Nanobody mutations against a DUF1987 domain-containing protein

The starting design is a 114-residue nanobody that sits against a largely helical face of its target, a DUF1987 domain-containing protein from Bacteroidota. Nothing here has been assayed; all structures and effects on binding are a model's predictions.

Target sequence: MDIIILKETYDTPKVVLDKDKGIFEISGRSYPEDTAEFYIPILGWITEYVENANENTKFVFKMDYFNSSSYKPFLDILLKLSKLSAAGGNVQVEWYYKEGDWNVKEAGEEFAEIVDLSFTYKTFE

Starting binder sequence: QVQLVESGGGLVQAGGSLRLSCAASGSLDNTHWAGWYRQAPGKQRELVAAIMLIQTIHYADSVKGRFTLSRDNAKNTVYLQMNSLKPEDTAVYYCNVTVTPRYWGQGTQVTVSS

The predicted pose of the binder on its target:
């Protein structure tokens, strides 16, 4: 399965999707000019991954910022992982937020209310 | 503490409509979430519809296209318009305006007869 490695930019996150190493991370800032264009290959990768997933999947969100248009792709990623969990996969979500960034933390809590996945909340500087 | 009063439930024939209201009062600072939940006999409480932090609205698949969630901030009231009701929509309906902590009141009964 191909690897996705995207470097962080001013308006797009770092993305690392590597099945063999068990690395699943989105981090940095997300307010792409064309949100659908940016997230389509990431969602396609996740769709393929969940068809033949690792026994354990730890998906990491470590966001400095993300805009309103990024909520739907994030929810779509989480819903695909939730289907994997419902099929018997072991799926965990690590949701990082900057110390004092209550909006990012609350967004994680709202996602966790919608999807049936185990969230662990962690702070960073 | 936020105080919530659910109303608008009742008995309705299949295919009918009801509009539920959730009036919120008390300490409403930092309340961004608005969610409707339901619990049928012998089942766990489930989320039906929610307004998220960014004003995006989520609907459970079982109610998409039939239920409409709205908020009137001037009245501190959240509405759930339920159309094309089915017997499987029968449940006690609860609302909340916070995700954590969760507050559960008495709810409002919706009964849909065939």
């Amino acid at each position: 399965m191909d690897i996705i490695i995207l470097k962080e930019t001013y308006d797009t996150p770092k993305v690392v999707l590597d099945k063999d190493k068990g690395i699943f991370e989105i981090s940095g800032r997300s307010y792409p000019e064309d949100t659908a264009e940016f997230y389509i290959p990431i969602l396609g990768w996740i769709t393929e991954y969940v068809e033949n997933a690792n026994e354990n999947t730890k998906f990491v969100f470590k966001m400095d910022y993300f805009n309103s248009s990024s909520y739907k792709p994030f929810l779509d990623i989480l819903l695909k992982l939730s289907k994997l969990s419902a099929a018997g996969g072991n799926v965990q979500v690590e949701w990082y937020y900057k110390e004092g960034d209550w909006n990012v933390k609350e967004a994680g809590e709202e996602f966790a209310e919608i999807v049936d996945l185990s969230f662990t909340y962690k702070t960073f500087e | 503490q936020v105080q919530l009063v659910e109303s608008g439930g009742g008995l309705v024939q299949a295919g009918g409509s009801l509009r539920l209201s959730c009036a919120a009062s008390g300490s409403l600072d930092n309340t961004h979430w608005a969610g409707w939940y339901r619990q049928a006999p012998g089942k766990q409480r489930e989320l039906v519809a929610a307004i998220m932090l960014i004003q995006t609205i989520h609907y459970a698949d079982s109610v998409k296209g039939r239920f409409t969630l709205s908020r009137d901030n001037a009245k501190n009231t959240v509405y759930l318009q339920m159309n094309s009701l089915k017997p499987e929509d029968t449940a006690v309906y609860y609302c909340n305006v916070t995700v954590t902590p969760r507050y559960w009141g008495q709810g409002t009964q919706v009964t849909v007869s065939s």

Numbering runs sequentially along each chain, not by an antibody scheme. In the binder's CDR2, Met52 lies among target Tyr71, Glu110, Phe111 and Ile114, and the Leu53 backbone hydrogen-bonds to Glu110. Binder Trp33, in CDR1, rests against target Glu110 and Glu113. That second glutamate also takes a hydrogen bond from framework Tyr37 and forms a salt bridge with CDR3 Arg102. This design is the initial template, the best design so far, on which each mutant is built and against which it is judged. All mutations are in the binder.

The mutant with Trp33 to Val, Met52 to Leu and Val99 to Ser is predicted to reduce affinity greatly. It has no reliable pose, so its contacts are unknown. Valine offers target Glu110 and Glu113 less surface than tryptophan, leucine changes the shape facing Phe111, and serine removes nonpolar bulk beside Glu109. Any of these could contribute.

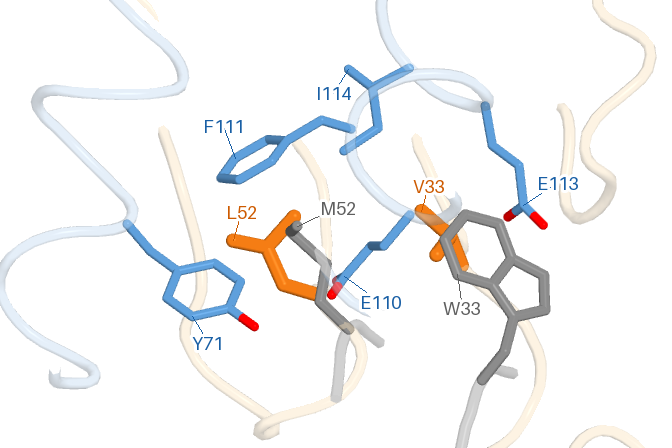
Met52 to Leu and Trp33 to Val near target Tyr71, Glu110 and Glu113, with old side chains gray, new ones orange and target residues blue. Dashes in these pictures mark polar contacts in a single prediction; the text counts only contacts that most of the models share.

Ile54 to Met with Thr100 to Asn is evaluated for binding, and the predicted call is favorable. Met54 keeps isoleucine's contacts with target Ser68 and Tyr71. In CDR3, Thr100 only grazes target Glu109, whereas Asn100 hydrogen-bonds to it. An amide suits a carboxylate, although neither mutation is tested alone. This mutant becomes the template.

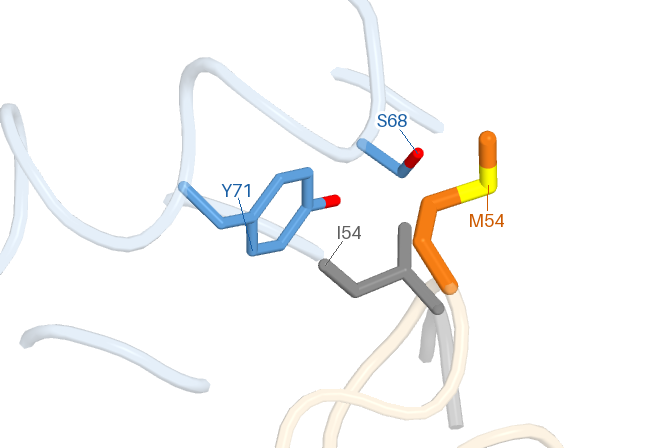
Ile54 to Met beside target Ser68 and Tyr71.

Met52 to Leu, Leu53 to Arg and Arg102 to Asp are together flagged by the prediction as probably far looser than the template. No dependable pose emerges. Aspartate would turn the salt bridge with target Glu113 into a meeting of like charges, and arginine would put a charge where Leu53 touches target Tyr71 and Ala107.

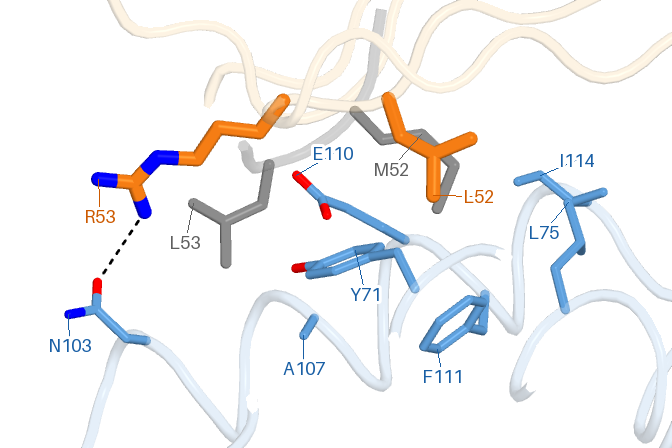
Met52 to Leu and Leu53 to Arg among target Tyr71, Ala107, Glu110 and Phe111.

For Leu53 to Ser with Thr56 to Phe, computed affinity shows a large decline from the template. Serine gives up leucine's nonpolar surface against target Tyr71 and Ala107, while a large ring replaces a CDR2 threonine that just brushes Tyr71. The mutant cannot be placed with confidence, leaving the cause open.

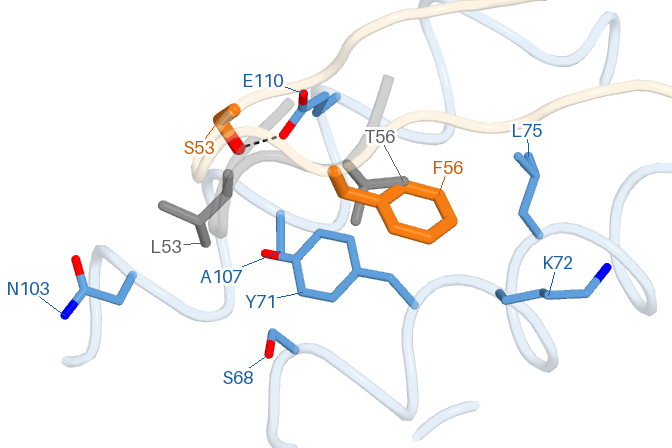
Leu53 to Ser and Thr56 to Phe near target Ser68, Tyr71, Ala107 and Glu110.

The binder is altered by Trp33 to Ile, and its predicted grip is greatly loosened. The template's indole spans target Glu110, Glu113 and Ile114. This mutation alone leaves no credible pose, suggesting that a small branched side chain cannot replace that broad ring.

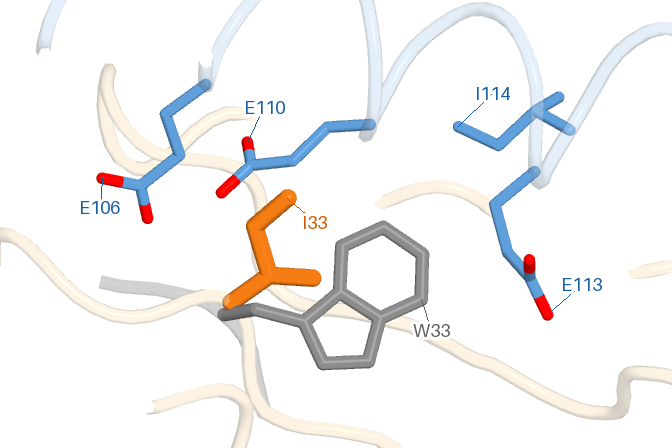
Trp33 to Ile, laid onto the earlier pose, with target Glu110, Glu113 and Ile114.

In the modelled complex, Met54 to Asn with Thr56 to Phe is a strongly affinity-reducing change. A short polar amide replaces the methionine lying against target Ser68 and Tyr71, and phenylalanine adds bulk nearby. The pose is too uncertain to show which matters.

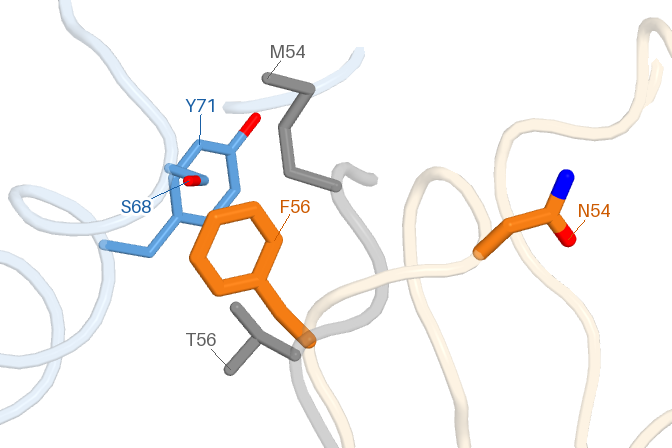
Met54 to Asn and Thr56 to Phe, laid onto the earlier pose, with target Ser68 and Tyr71.

The computed call on Trp33 to Ile, His58 to Tyr and Thr98 to Gly is very unfavorable, with no settled pose. In the template, His58 in CDR2 touches target Ile114, and Thr98 in CDR3 has no consistent partner. Isoleucine at 33 is damaging alone, so this says little about the other two.

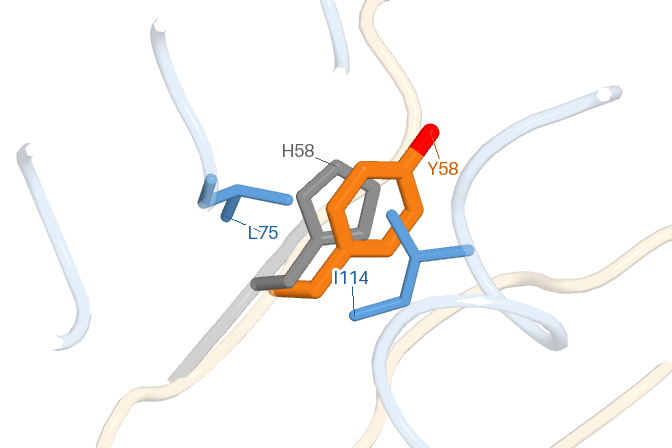
His58 to Tyr, laid onto the earlier pose, with target Leu75 and Ile114.

His58 to Tyr with Val99 to Gly is flagged as probably much looser than the template in the model, and its placement is unresolved. Tyrosine needs more room than histidine beside target Ile114. Glycine removes the side chain touching target Glu109 and Glu113 and may make CDR3 floppier.

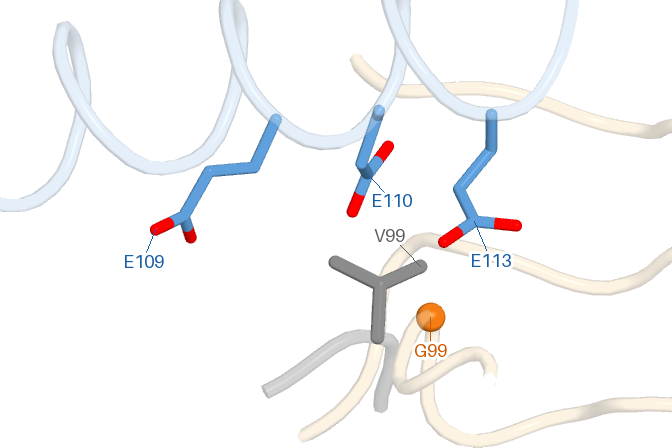
Val99 to Gly near target Glu109, Glu110 and Glu113.

Predicted affinity for Pro101 to Ser declines steeply from the template. This CDR3 proline makes no lasting target contact and the mutant has no trustworthy pose, so contacts do not explain the result. Proline's restricted backbone may hold the loop in shape.

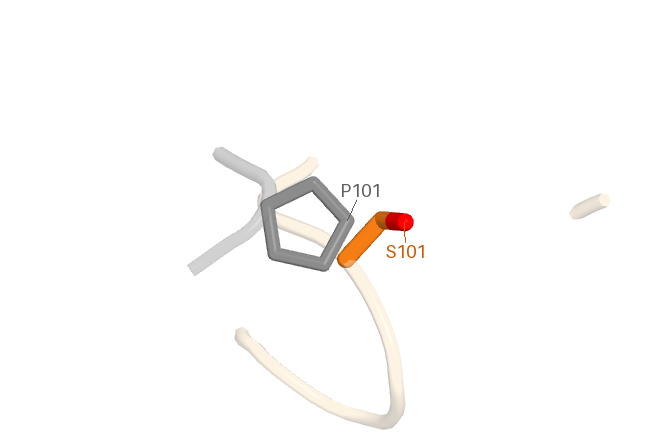
Pro101 to Ser, laid onto the earlier pose, with no target residue near enough to draw.

Leu53 to Ser, Met54 to Asn and His58 to Tyr alter the binder together, and its predicted grip is greatly tightened. The pose shifts. Ser53 gives up leucine's contacts with target Tyr71 and Ala107, but adds a side-chain hydrogen bond to Glu110 alongside the backbone one. Asn54 leaves target Ser68 and hydrogen-bonds to Tyr71. Where His58 touches target Ile114, Tyr58 instead lies along Lys72, Leu75 and Leu79 and hydrogen-bonds to Asp76.

Elsewhere, binder Trp33 gains a hydrogen bond to target Glu113, binder Tyr37 switches from Glu113 to the backbone of Ile114, and framework Leu47 reaches target Leu79. Each of these mutations has fared badly in other company, so they probably depend on one another and on the new pose. All three enter the template.

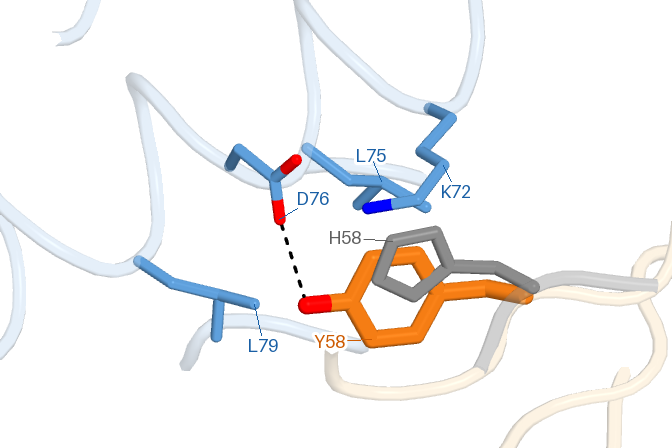
His58 to Tyr, with the old binder laid onto the new pose, beside target Lys72, Leu75, Asp76 and Leu79.

The Thr98 to Tyr mutant is expected to reduce affinity sharply. Tyrosine presses against target Glu113, which threonine only skims, and binder Trp33 loses both its contact and its hydrogen bond there. The ring appears to displace a better partner, and a new contact between binder Gln44 and target Lys83 does not compensate.

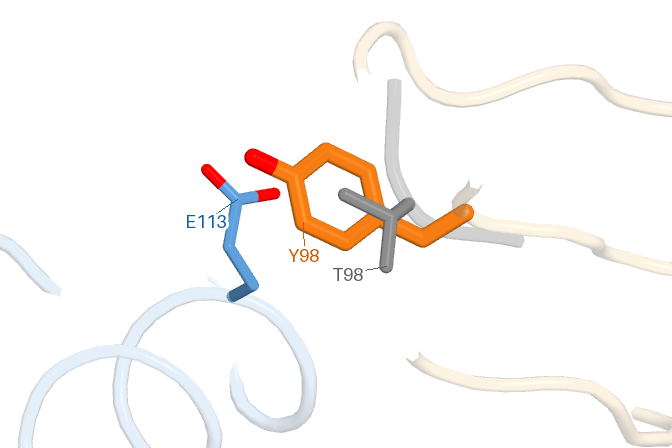
Thr98 to Tyr beside target Glu113.

Trp33 to Val with Met52 to Leu is evaluated, and the predicted call is unfavorable. Valine still touches target Glu110 and Ile114 but cannot supply the hydrogen bond to Glu113. Leu52 keeps methionine's partners and adds target Phe111, and binder Arg102 gains a salt bridge with target Asp116. Losing the indole plausibly outweighs these additions.

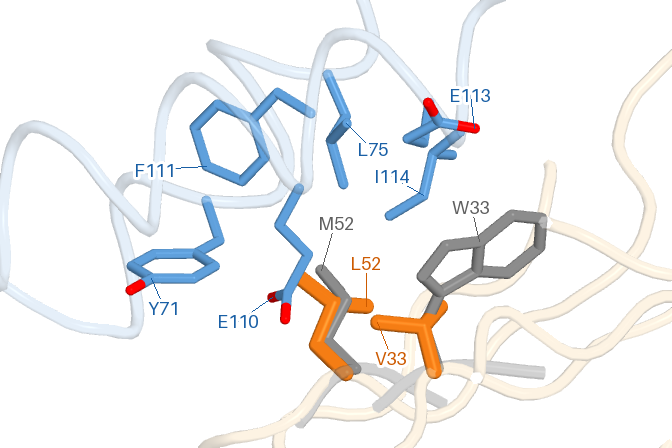
Trp33 to Val and Met52 to Leu among target Tyr71, Glu110, Phe111, Glu113 and Ile114.

The prediction flags Trp33 to Lys as probably far looser than the template, with no convincing pose. A positive charge might seem suited to target Glu110 and Glu113, but flexible lysine lacks the flat surface that tryptophan lays across them and Ile114.

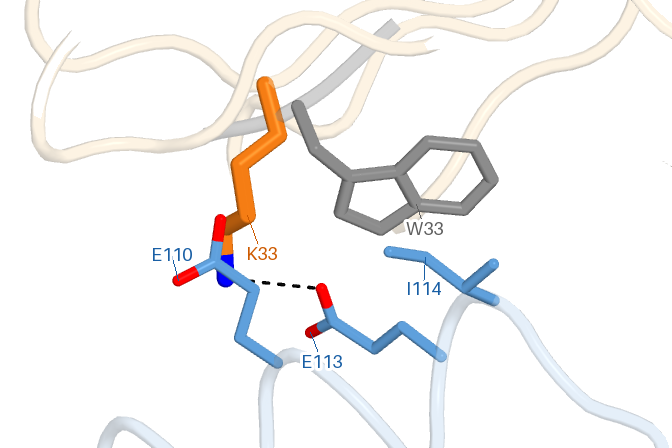
Trp33 to Lys near target Glu110, Glu113 and Ile114.

For Trp33 to Phe with Thr98 to Ile, modelled affinity falls far below the template's. Phenylalanine has no ring NH to donate and, of tryptophan's partners, touches only target Glu113, against which Ile98 now also leans. The pose moves, and although binder Asn54 gains hydrogen bonds to target Ser68, framework Tyr37 and Leu47 lose their links to target Ile114 and Leu79, respectively.

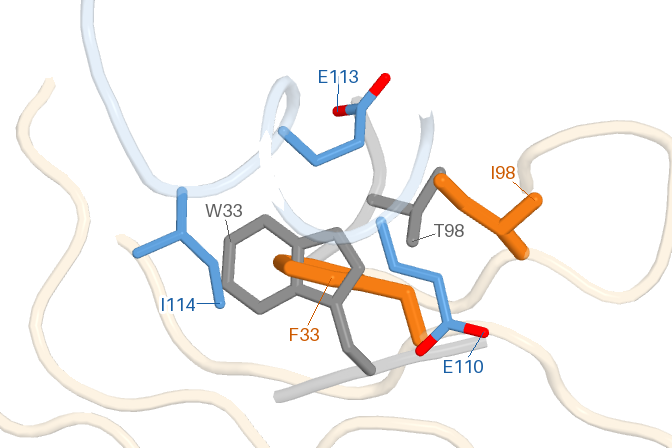
Trp33 to Phe and Thr98 to Ile with target Glu110, Glu113 and Ile114.

The binder is altered by Thr56 to Phe, and its computed grip is tightened. Threonine hardly reaches target Ser68 and Tyr71, while phenylalanine settles against both and Lys72. Binder Met52 also trades target Leu75 for Phe111. The ring probably covers helix surface left open in this pose; its earlier poor showings came with other mutations and a different template. Phe56 is carried forward.

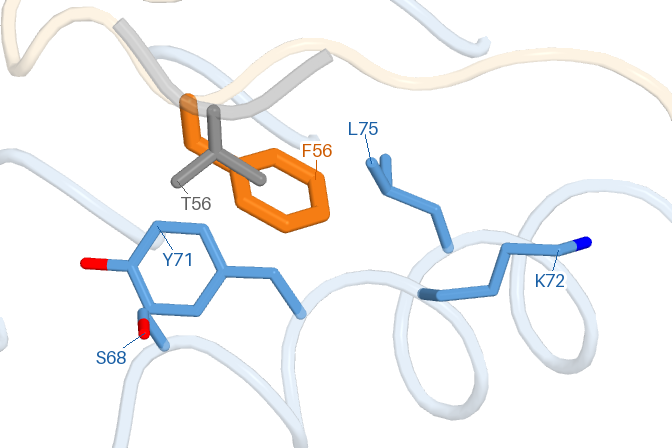
Thr56 to Phe beside target Ser68, Tyr71, Lys72 and Leu75.

The mutant with Met52 to Leu, Ser53 to Ala and Tyr58 to Phe is predicted to be strongly affinity-reducing. The hydroxyls at 53 and 58 are gone, as are the hydrogen bonds to target Glu110 and Asp76, and Leu52 retains only Phe111 and Ile114. The binder shifts toward its starting contacts, with Phe58 on target Ile114 and binder Tyr37 and Arg102 on Glu113. The hydroxyls may therefore help select the newer pose.

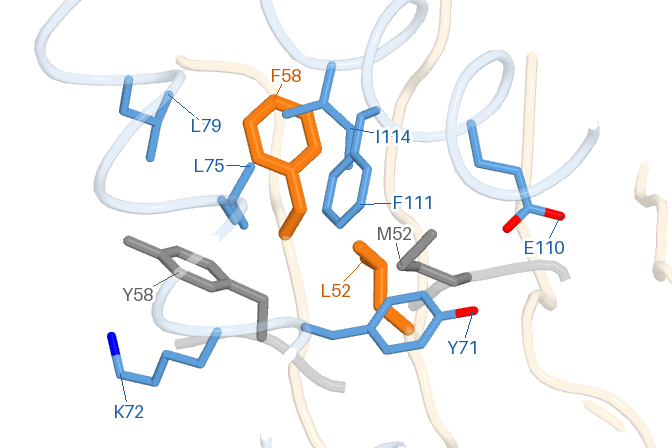
Met52 to Leu and Tyr58 to Phe among target Tyr71, Leu75, Leu79, Phe111 and Ile114.

Tyr59 to Trp is evaluated for binding, and the computed call is neutral. This CDR2 tyrosine is only marginally in contact with target Lys72. Tryptophan forms a backbone hydrogen bond with it, but the larger ring seems to add nothing, and the template keeps Tyr59.

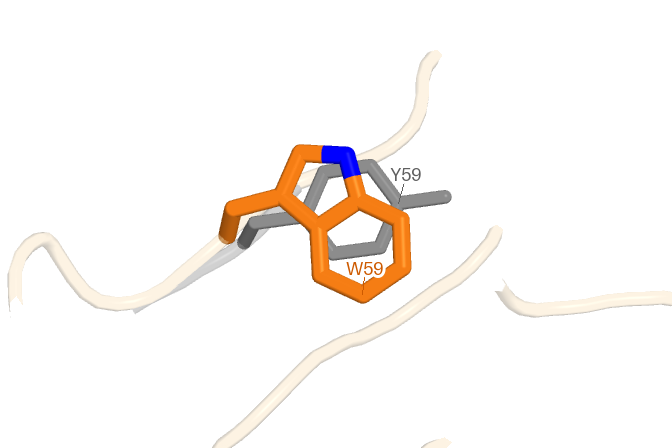
Tyr59 to Trp, with no target residue near enough to draw.

Ser53 to Ala with Phe56 to Leu is flagged in the model as probably much looser than the template, and no firm pose is found. Alanine lacks the hydroxyl that bonds to target Glu110, and leucine offers Ser68, Tyr71 and Lys72 no flat ring. Their shares cannot be separated.

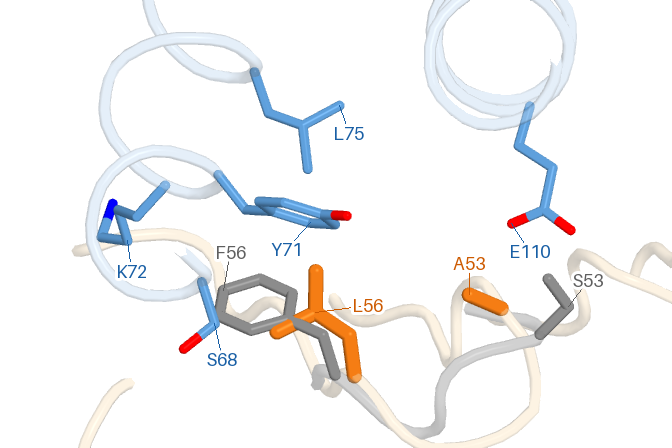
Ser53 to Ala and Phe56 to Leu, laid onto the earlier pose, with target Ser68, Tyr71, Lys72 and Glu110.

For Tyr58 to Leu, predicted affinity shows a large decline from the template. Leucine touches target Tyr71 and Leu75 but loses Lys72, Leu79 and the hydrogen bond to Asp76. Binder Leu47 and Phe56 also let go of target Leu79 and Lys72, respectively. Hydrophobicity alone appears insufficient without tyrosine's reach and polar tip.

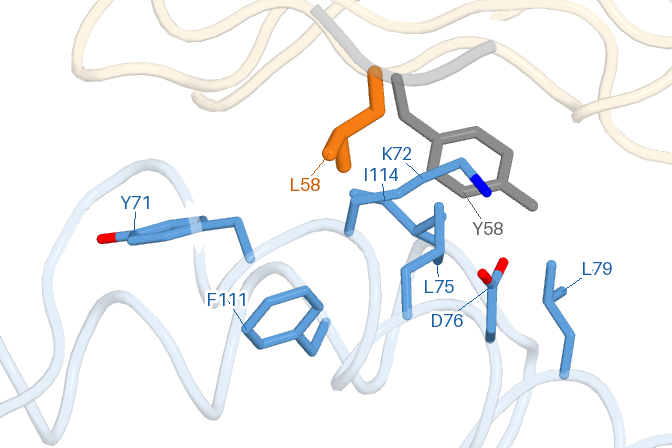
Tyr58 to Leu among target Tyr71, Lys72, Leu75, Asp76 and Leu79.

The best design overall carries Leu53 to Ser, Ile54 to Asn, Thr56 to Phe, His58 to Tyr and Thr100 to Asn. It is predicted to bind far better than the start, with a confidently modelled interface.

Final binder sequence: QVQLVESGGGLVQAGGSLRLSCAASGSLDNTHWAGWYRQAPGKQRELVAAIMSNQFIYYADSVKGRFTLSRDNAKNTVYLQMNSLKPEDTAVYYCNVTVNPRYWGQGTQVTVSS

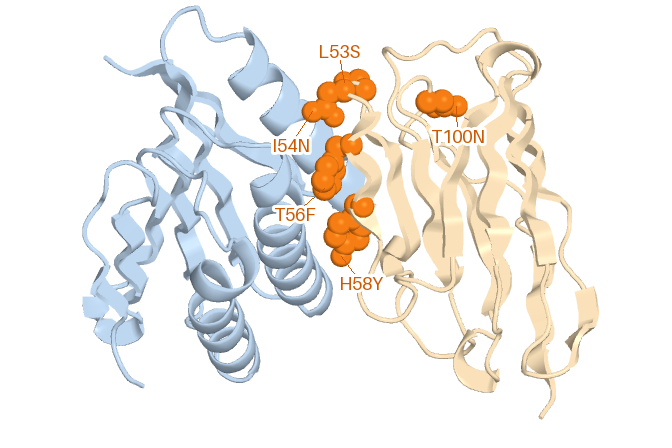
The whole final complex, with the target pale blue, the binder pale orange and side chains that differ from the start as orange spheres.

Against this target, the predictions favor side chains that cover helix surface while donating hydrogen bonds to its acidic residues. Single mutations support this best for binder Trp33, which spans target Glu110, Glu113 and Ile114 and bonds to Glu113, and binder Tyr58, which covers target Lys72, Leu75 and Leu79 and bonds to Asp76. In this pose they also favor an aromatic ring at binder position 56, against target Ser68, Tyr71 and Lys72.

Small polar residues at binder positions 53 and 54, bonding to target Glu110 and Tyr71, are favored as a set with Tyr58. Flexible, nonpolar Met52 sits by target Phe111 and Ile114, though it is never varied alone. Framework Tyr37 and Leu47 add support, small Thr98 hydrogen-bonds to target Glu113, and binder Asp61 forms a salt bridge with target Lys72 despite lying near the like charge of Asp76.

The predictions disfavor smaller or charged replacements for binder Trp33, residues without the hydroxyl-bearing ring at 58, and bulk at 98. Replacing Pro101 is costly on the earlier template even without a steady contact. Mutations in CDR2 are best judged in combination, since the same side chain can fare very differently as its neighbors and the pose change.